The target is an AlpA family phage regulatory protein from Burkholderiaceae: MMSNPLRKIPPGANCLTPKEAYTKFSRQKSWLWDRLKSDATFPRPIYLGPRAPVFLEHELDAWLCSFFDQNN

The starting binder is a nanobody, numbered sequentially along its chain: EVQLLESGGGLVQPGGSLRLSCAASGFTFSLYFMSWVRQAPGKGPEWVSGIGGRSGNTYYADSVKGRFTISRDNSKNTLYLQMNSLRAEDTAVYYCARLVFGPGPHGGPSYYRGQGTLVTVSS

The two are predicted to dock like this:
């Protein structure tokens, strides 16, 4: 799946590799990709190249925080 | 192997301040979103605040916004909570927490947490 080429990395954003992303959730690589397939609310990566996805740390953190708010 | 050790709780008057600390070991602290969770007597756990690993972006429950400040020092593997303008309803055991997600594509969060530190706000 190709990234959305119009989506830009915000100035000052921290980018995480897929390994850093799934480690953040205390999971493994398969969990990350399965989550992307099955959960439309999970943040989508930005592709720096066809095989170079990165995740924005602030997006992952905001998604995490959605589980802790009263709307969880 | 993972250890989270909270300290800094105590008895304080309303309007007072306390600073909680959490020493972390057994994992790469700087990668993890870290949280404070509290549990008041007779109530369920309540998420208080969280902070991003490398970004340091901070997040707060509405009940503590403007009064509490979360911070971290990744070089010391330490998480902090500065609590100001304390109220009786802030009385609780405060836990330092690291998220653990359940397996499977729809698993939700739970916490790896320490033993907690008691904060009592009373006149």
């Amino acid at each position: 799946m190709m990234s959305n080429p119009l989506r830009k990395i915000p100035p000052g954003a921290n980018c995480l590799t897929p390994k850093e992303a799934y480690t953040k959730f205390s999971r493994q690589k398969s969990w990350l990709w399965d989550r992307l397939k099955s959960d439309a609310t999970f943040p989508r990566p930005i592709y720096l190249g066809p095989r170079a996805p990165v995740f924005l740390e602030h997006e992952l953190d905001a998604w995490l925080c959605s589980f802790f708010d009263q709307n969880n | 192997e993972v250890q989270l050790l909270e300290s800094g709780g105590g008895l304080v008057q309303p309007g007072g301040s306390l600073r909680l600390s959490c020493a972390a070991s057994g994992f790469t602290f700087s990668l993890y979103f870290m949280s404070w969770v509290r549990q008041a007597p007779g109530k369920g756990p309540e998420w208080v605040s969280g902070i991003g690993g490398r970004s340091g972006n901070t997040y707060y429950a509405d009940s503590v916004k403007g009064r509490f400040t979360i911070s971290r020092d990744n070089s010391k593997n330490t998480l902090y909570l500065q609590m100001n303008s304390l109220r009786a309803e802030d009385t609780a055991v405060y836990y330092c927490a690291r998220l653990v997600f359940g397996p499977g594509p729809h698993g939700g969060p739970s916490y790896y947490r320490g033993q907690g530190t008691l904060v009592t706000v009373s006149s």

The site is mostly helical. The target offers hydrophobic side chains (Phe25, Trp31, Trp63, Leu64, Phe67, Phe68), acidic ones (Glu20, Glu57, Asp61) near the binder's CDR2, and basic ones (Arg27, Arg35) near CDR3. All structures and outcomes here are computed, not measured.

## Mutant 1

Carrying G104V, P105R and P109Q, the modeled complex appears less stable than that of the parent sequence, the best design so far. In the parent's CDR3, Gly104 hydrogen-bonds to target Trp31, while the prolines rest against target Asp34, Ser38 and Phe67. The mutant cannot be placed reliably, perhaps because these residues shape the loop.

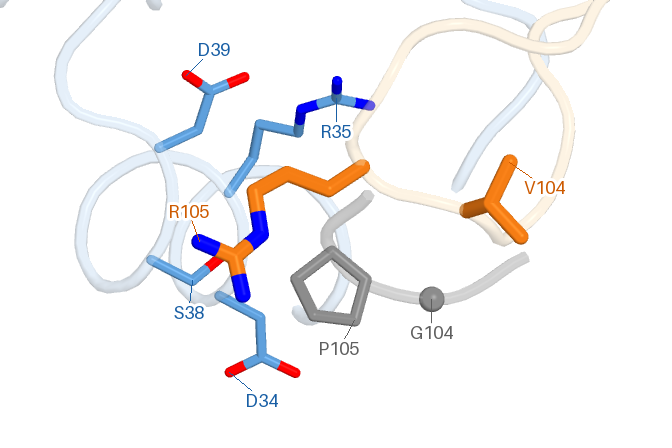
P105R and G104V are overlaid on the parent pose near Asp34, Arg35 and Ser38, with old side chains gray, new ones orange and target residues blue. Here and below, any dashes link polar atoms that lie close in one sampled model; the description keeps to bonds found in a majority of the models.

## Mutant 2

Modeling suggests that G52H loosens binding. In CDR2, Gly52 only grazes target Glu57 and Asp61. Histidine may not fit there, though no dependable pose emerges to confirm this.

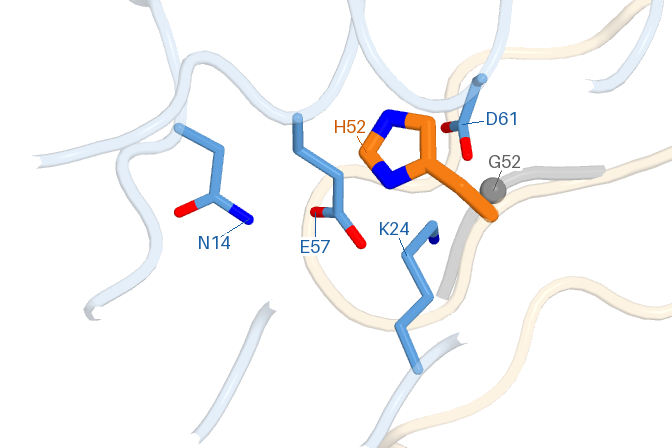
G52H is shown beside target Glu57 and Asp61.

## Mutant 3

With F33L, S55T and V100Y, predicted target engagement improves. Leu33 in CDR1 keeps phenylalanine's contacts, Thr55 in CDR2 adds packing on target Asn14 and another hydrogen bond to target Glu57, and Tyr100 in CDR3 settles against target Ser26. These gains may outweigh two lost CDR3 backbone hydrogen bonds. All three substitutions enter the parent sequence.

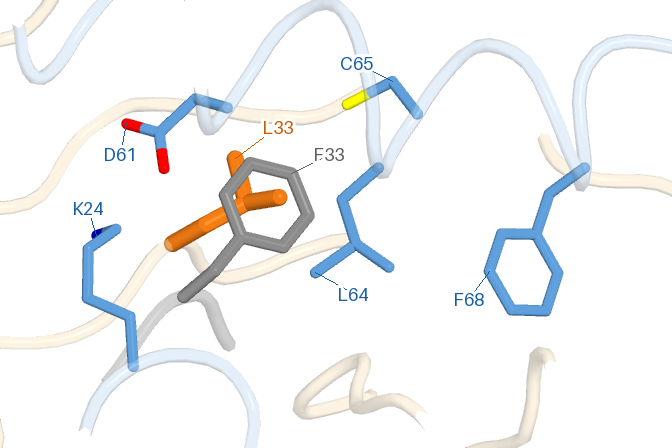
F33L is shown beside target Asp61, Leu64 and Cys65.

## Mutant 4

The computed binding call for L33F with G104D is a gain. Restored Phe33 covers target Asp61, Leu64 and Cys65, as leucine did. Asp104 only brushes target Trp31 and Arg35, but its charge may suit that basic neighborhood. Their contributions cannot be separated, and both carry forward.

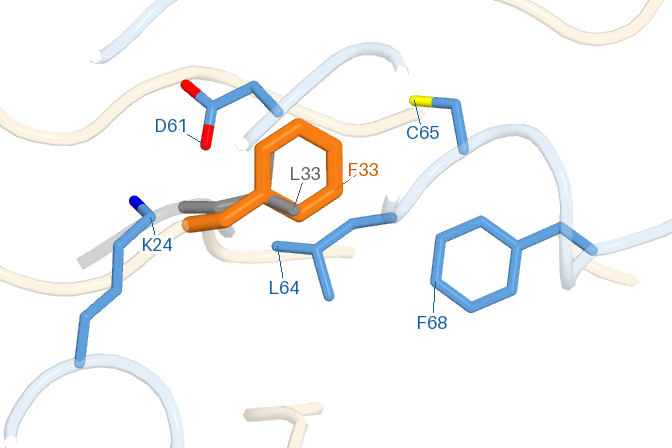
L33F is shown beside target Asp61, Leu64 and Cys65.

## Mutant 5

Carrying L31S, R54G and G108P, the modeled complex appears far less stable. The substitutions remove the Leu31 side chain from target Thr23 and Lys24, delete the Arg54 salt bridge to target Glu20, and constrain CDR3 near target Phe67. Any of these could matter, and the mutant's placement is uncertain.

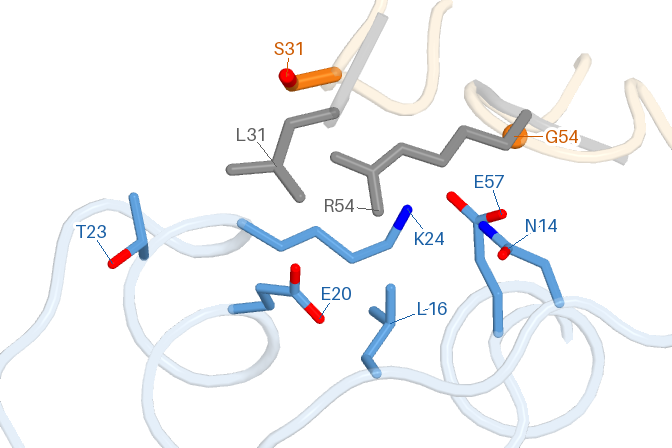
L31S and R54G are shown near target Glu20, Thr23 and Lys24.

## Mutant 6

The modeled complex suggests that T55R greatly loosens binding. Arginine reaches target Gly12 and Asn14 but gives up threonine's packing on target Glu57, which also loses its hydrogen bond to binder Gly53. A long side chain may unseat this CDR2 turn.

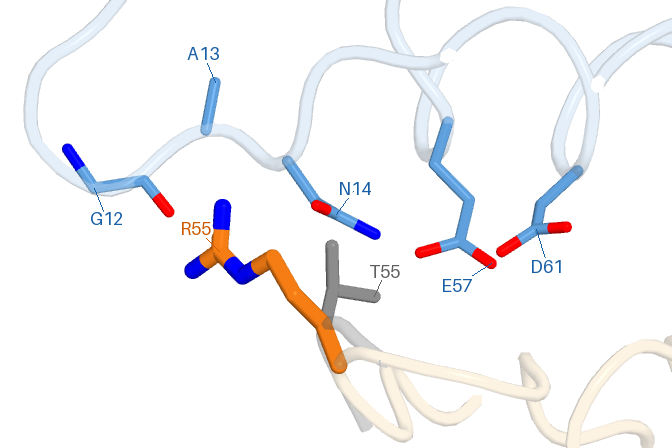
T55R is shown near target Gly12, Asn14 and Glu57.

## Mutant 7

With R54Y, G102D and Y111W, predicted engagement is reduced. In CDR3, Asp102 and Trp111 preserve contacts with target Trp31 and Phe68. Tyr54 still meets target Asn14 but cannot form the salt bridge to target Glu20, a plausible cause that this mutant does not isolate.

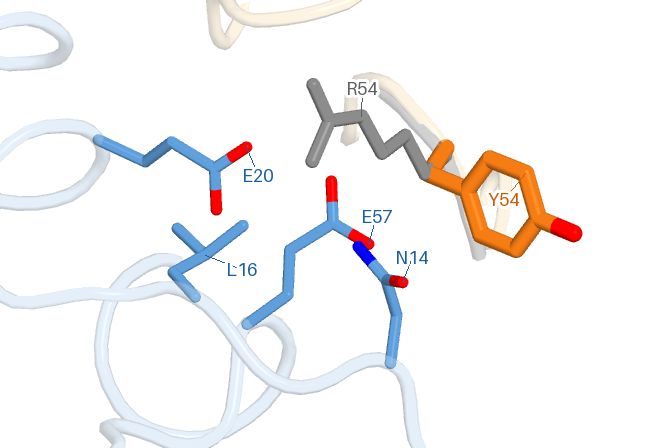
R54Y is shown near target Asn14, Glu20 and Glu57.

## Mutant 8

The computed binding call for Y59M with P109F is a large loss. Binder Tyr59 originally lies on target Asp61 and Cys65, and binder Pro109 on target Phe67. The mutant docks differently, with methionine near target Thr17 and Pro18 and phenylalanine on target Ile46 and Leu48, suggesting that the original fit is disrupted.

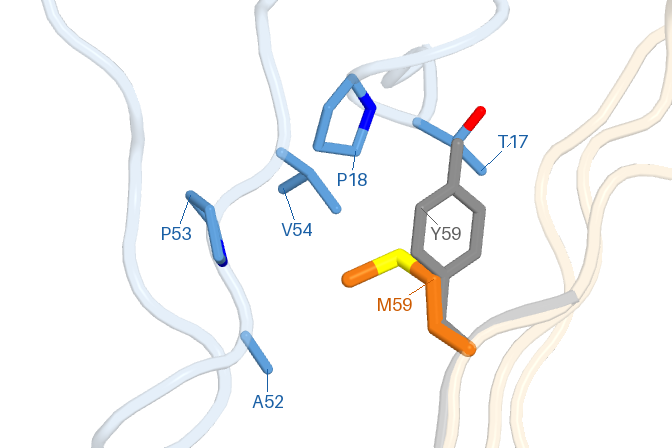
Y59M is shown near target Thr17, Pro18 and Val54, with the parent overlaid on the new pose.

## Mutant 9

Carrying L99P, the modeled complex appears more stable. Pro99 retains leucine's contacts with target Leu64 and Phe68, and binder Pro109 now reaches both too. Proline restricts the backbone and may hold CDR3 in a shape suited to this hydrophobic patch. L99P joins the parent sequence.

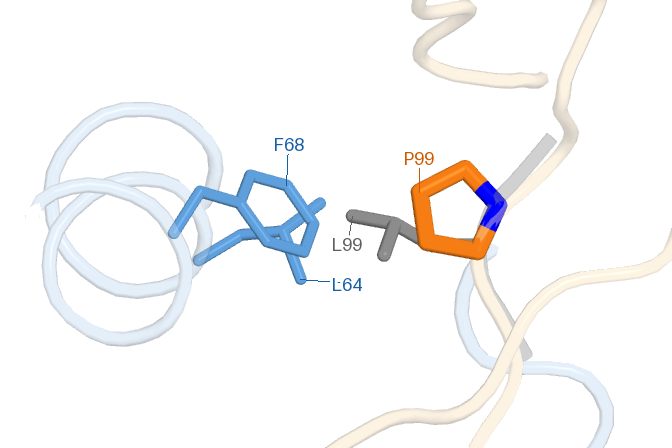
L99P is shown beside target Leu64 and Phe68.

## Mutant 10

The modeled complex suggests that D104L greatly loosens binding. Neither side chain makes much contact, but binder Phe101 loses its packing on target Arg27, and binder Gly102 its hydrogen bond to target Trp31. Aspartate may therefore act through charge or loop conformation.

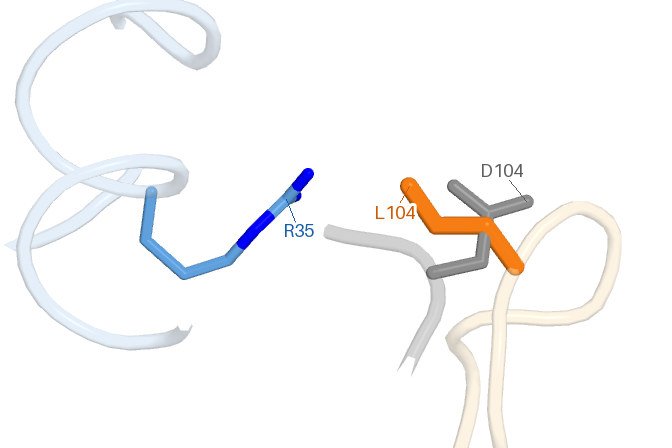
D104L is shown near target Arg35.

## Mutant 11

With F101M, predicted engagement is comparable to that of the parent sequence. Methionine keeps the backbone hydrogen bond to target Phe25 and all of phenylalanine's packing partners except target Leu64. A flexible hydrophobic chain seems able to fill this largely aromatic pocket. The parent keeps Phe101.

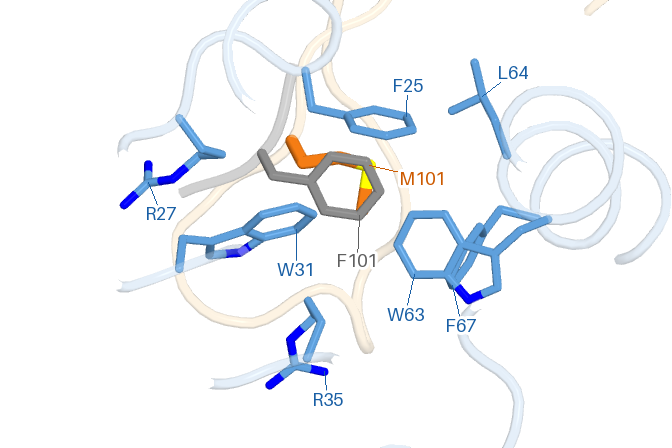
F101M is shown among target Phe25, Trp31, Trp63 and Phe67.

## Mutant 12

The computed binding call for P109V is a loss. Valine touches target Phe67 and Phe68 but misses Leu64, and CDR3 backbone hydrogen bonds to target Trp31 and Arg35 disappear. The proline ring probably supports the wider loop.

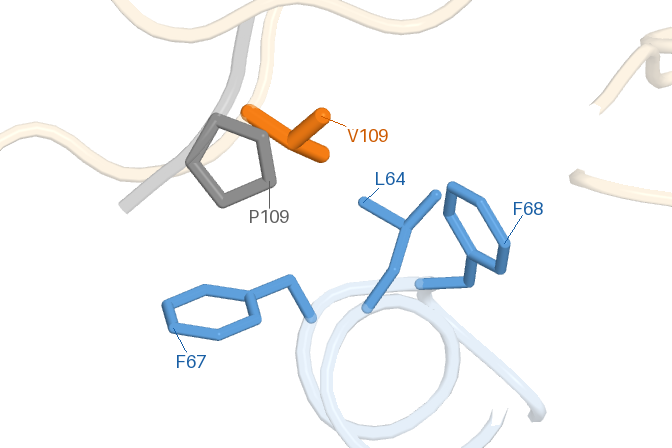
P109V is shown beside target Leu64, Phe67 and Phe68.

## Mutant 13

Carrying F33E, the modeled complex appears far less stable, and no reliable pose is found. Phe33 covers target Asp61, Leu64 and Cys65, so glutamate would likely bury a negative charge beside another.

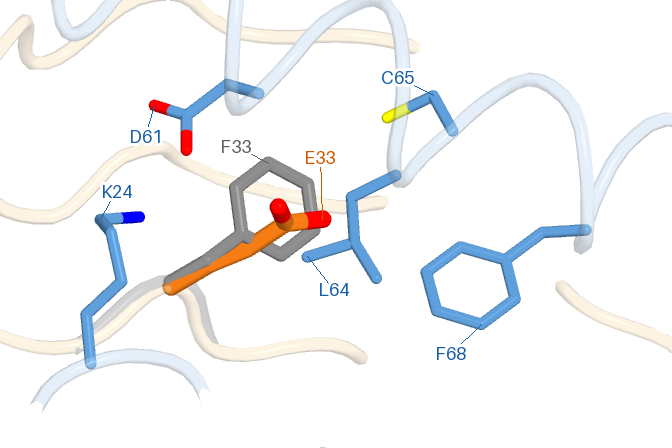
F33E is overlaid on the parent pose near target Asp61, Leu64 and Cys65.

## Mutant 14

Modeling suggests that T55D greatly loosens binding. Thr55 sits against target Glu57, with target Asp61 nearby. Both could repel aspartate, although the mutant's position is unresolved.

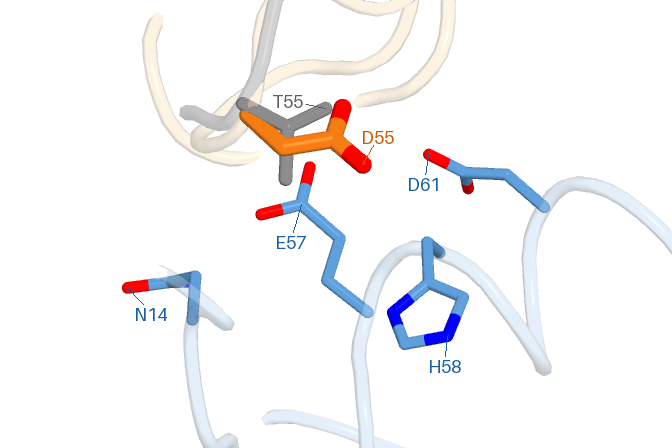
T55D is overlaid on the parent pose near target Glu57 and Asp61.

## Mutant 15

With F33L and T55S, predicted engagement falls sharply. Leu33 loses target Leu64, and Ser55 loses both packing and hydrogen bonding with target Glu57. Each residue appears in an earlier parent, so the cost may depend on shrinking both together or on the surrounding sequence.

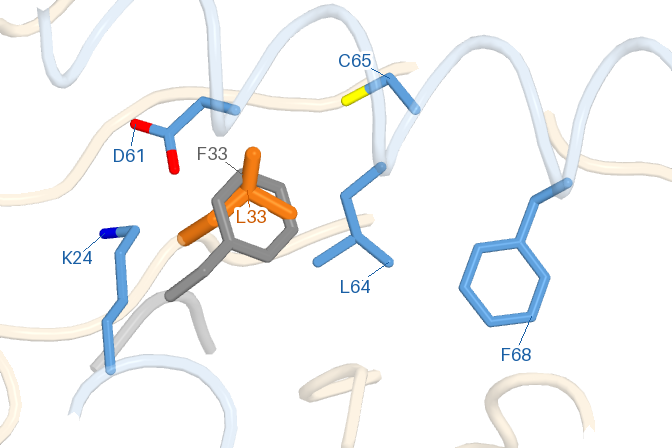
F33L is shown near target Asp61, Leu64 and Cys65.

## Mutant 16

The computed binding call for F101N with G102P is a large loss, with no trustworthy pose. Asparagine is probably too small and polar for the pocket around binder Phe101, while proline may disturb the backbone hydrogen bond from binder Gly102 to target Trp31.

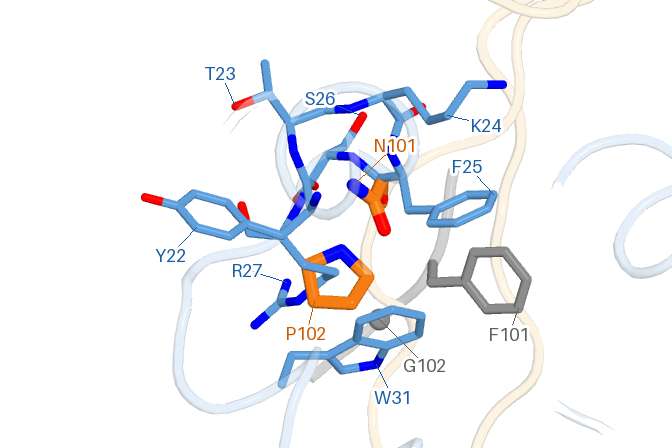
F101N and G102P are overlaid on the parent pose near target Phe25, Arg27 and Trp31.

## Mutant 17

Carrying F33M, R98S and P103Y, the modeled complex appears far less stable. In the parent, Phe33 covers target Leu64, Arg98 hydrogen-bonds to target Ser26, and Pro103 leans on target Arg27. The mutant has no convincing placement, so contacts cannot identify the cause.

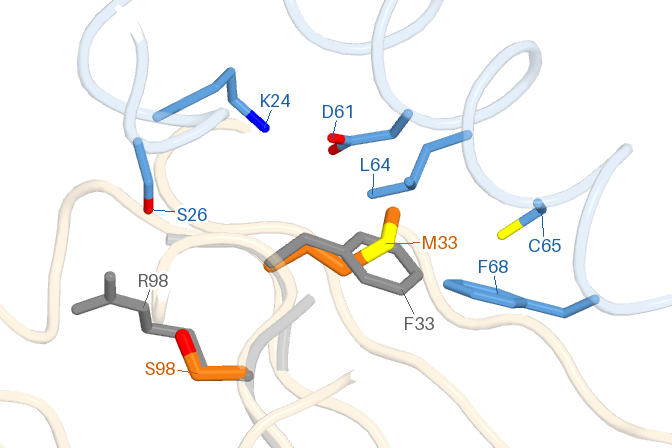
F33M and R98S are overlaid on the parent pose near target Ser26, Asp61 and Leu64.

## The resulting design

The best design carries S55T, L99P, V100Y and G104D, and is predicted to bind far better than the start, with a confidently modeled interface.

Its sequence is: EVQLLESGGGLVQPGGSLRLSCAASGFTFSLYFMSWVRQAPGKGPEWVSGIGGRTGNTYYADSVKGRFTISRDNSKNTLYLQMNSLRAEDTAVYYCARPYFGPDPHGGPSYYRGQGTLVTVSS

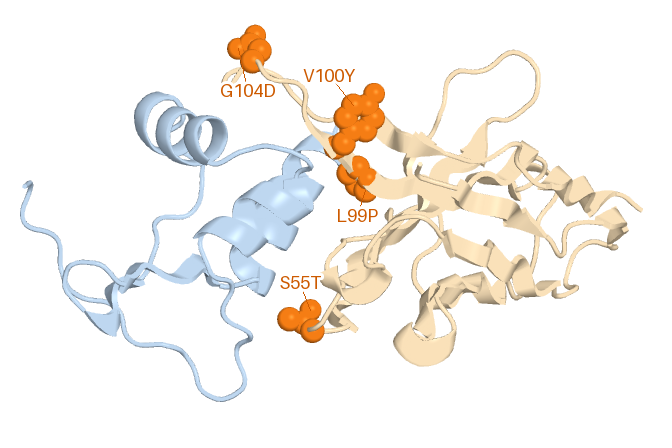
The whole complex shows the target in pale blue and the binder in pale orange, with substituted side chains as orange spheres.

On the target's hydrophobic face, the predictions favor binder Phe33 and a large nonpolar residue, phenylalanine or methionine, at 101. Prolines are preferred at 99 and 109, against target Leu64 and Phe68. Binder Leu31, Tyr59 and Arg98 also hold contacts, though they are changed only alongside other residues.

Around that face, the models favor binder Arg54 opposite target Glu20, a compact threonine at 55 against target Glu57, and aspartate over leucine at 104 near target Arg35. They disfavor acidic residues at 33 or 55, bulky ones at 52 or 55, and shrinking 33 and 55 together.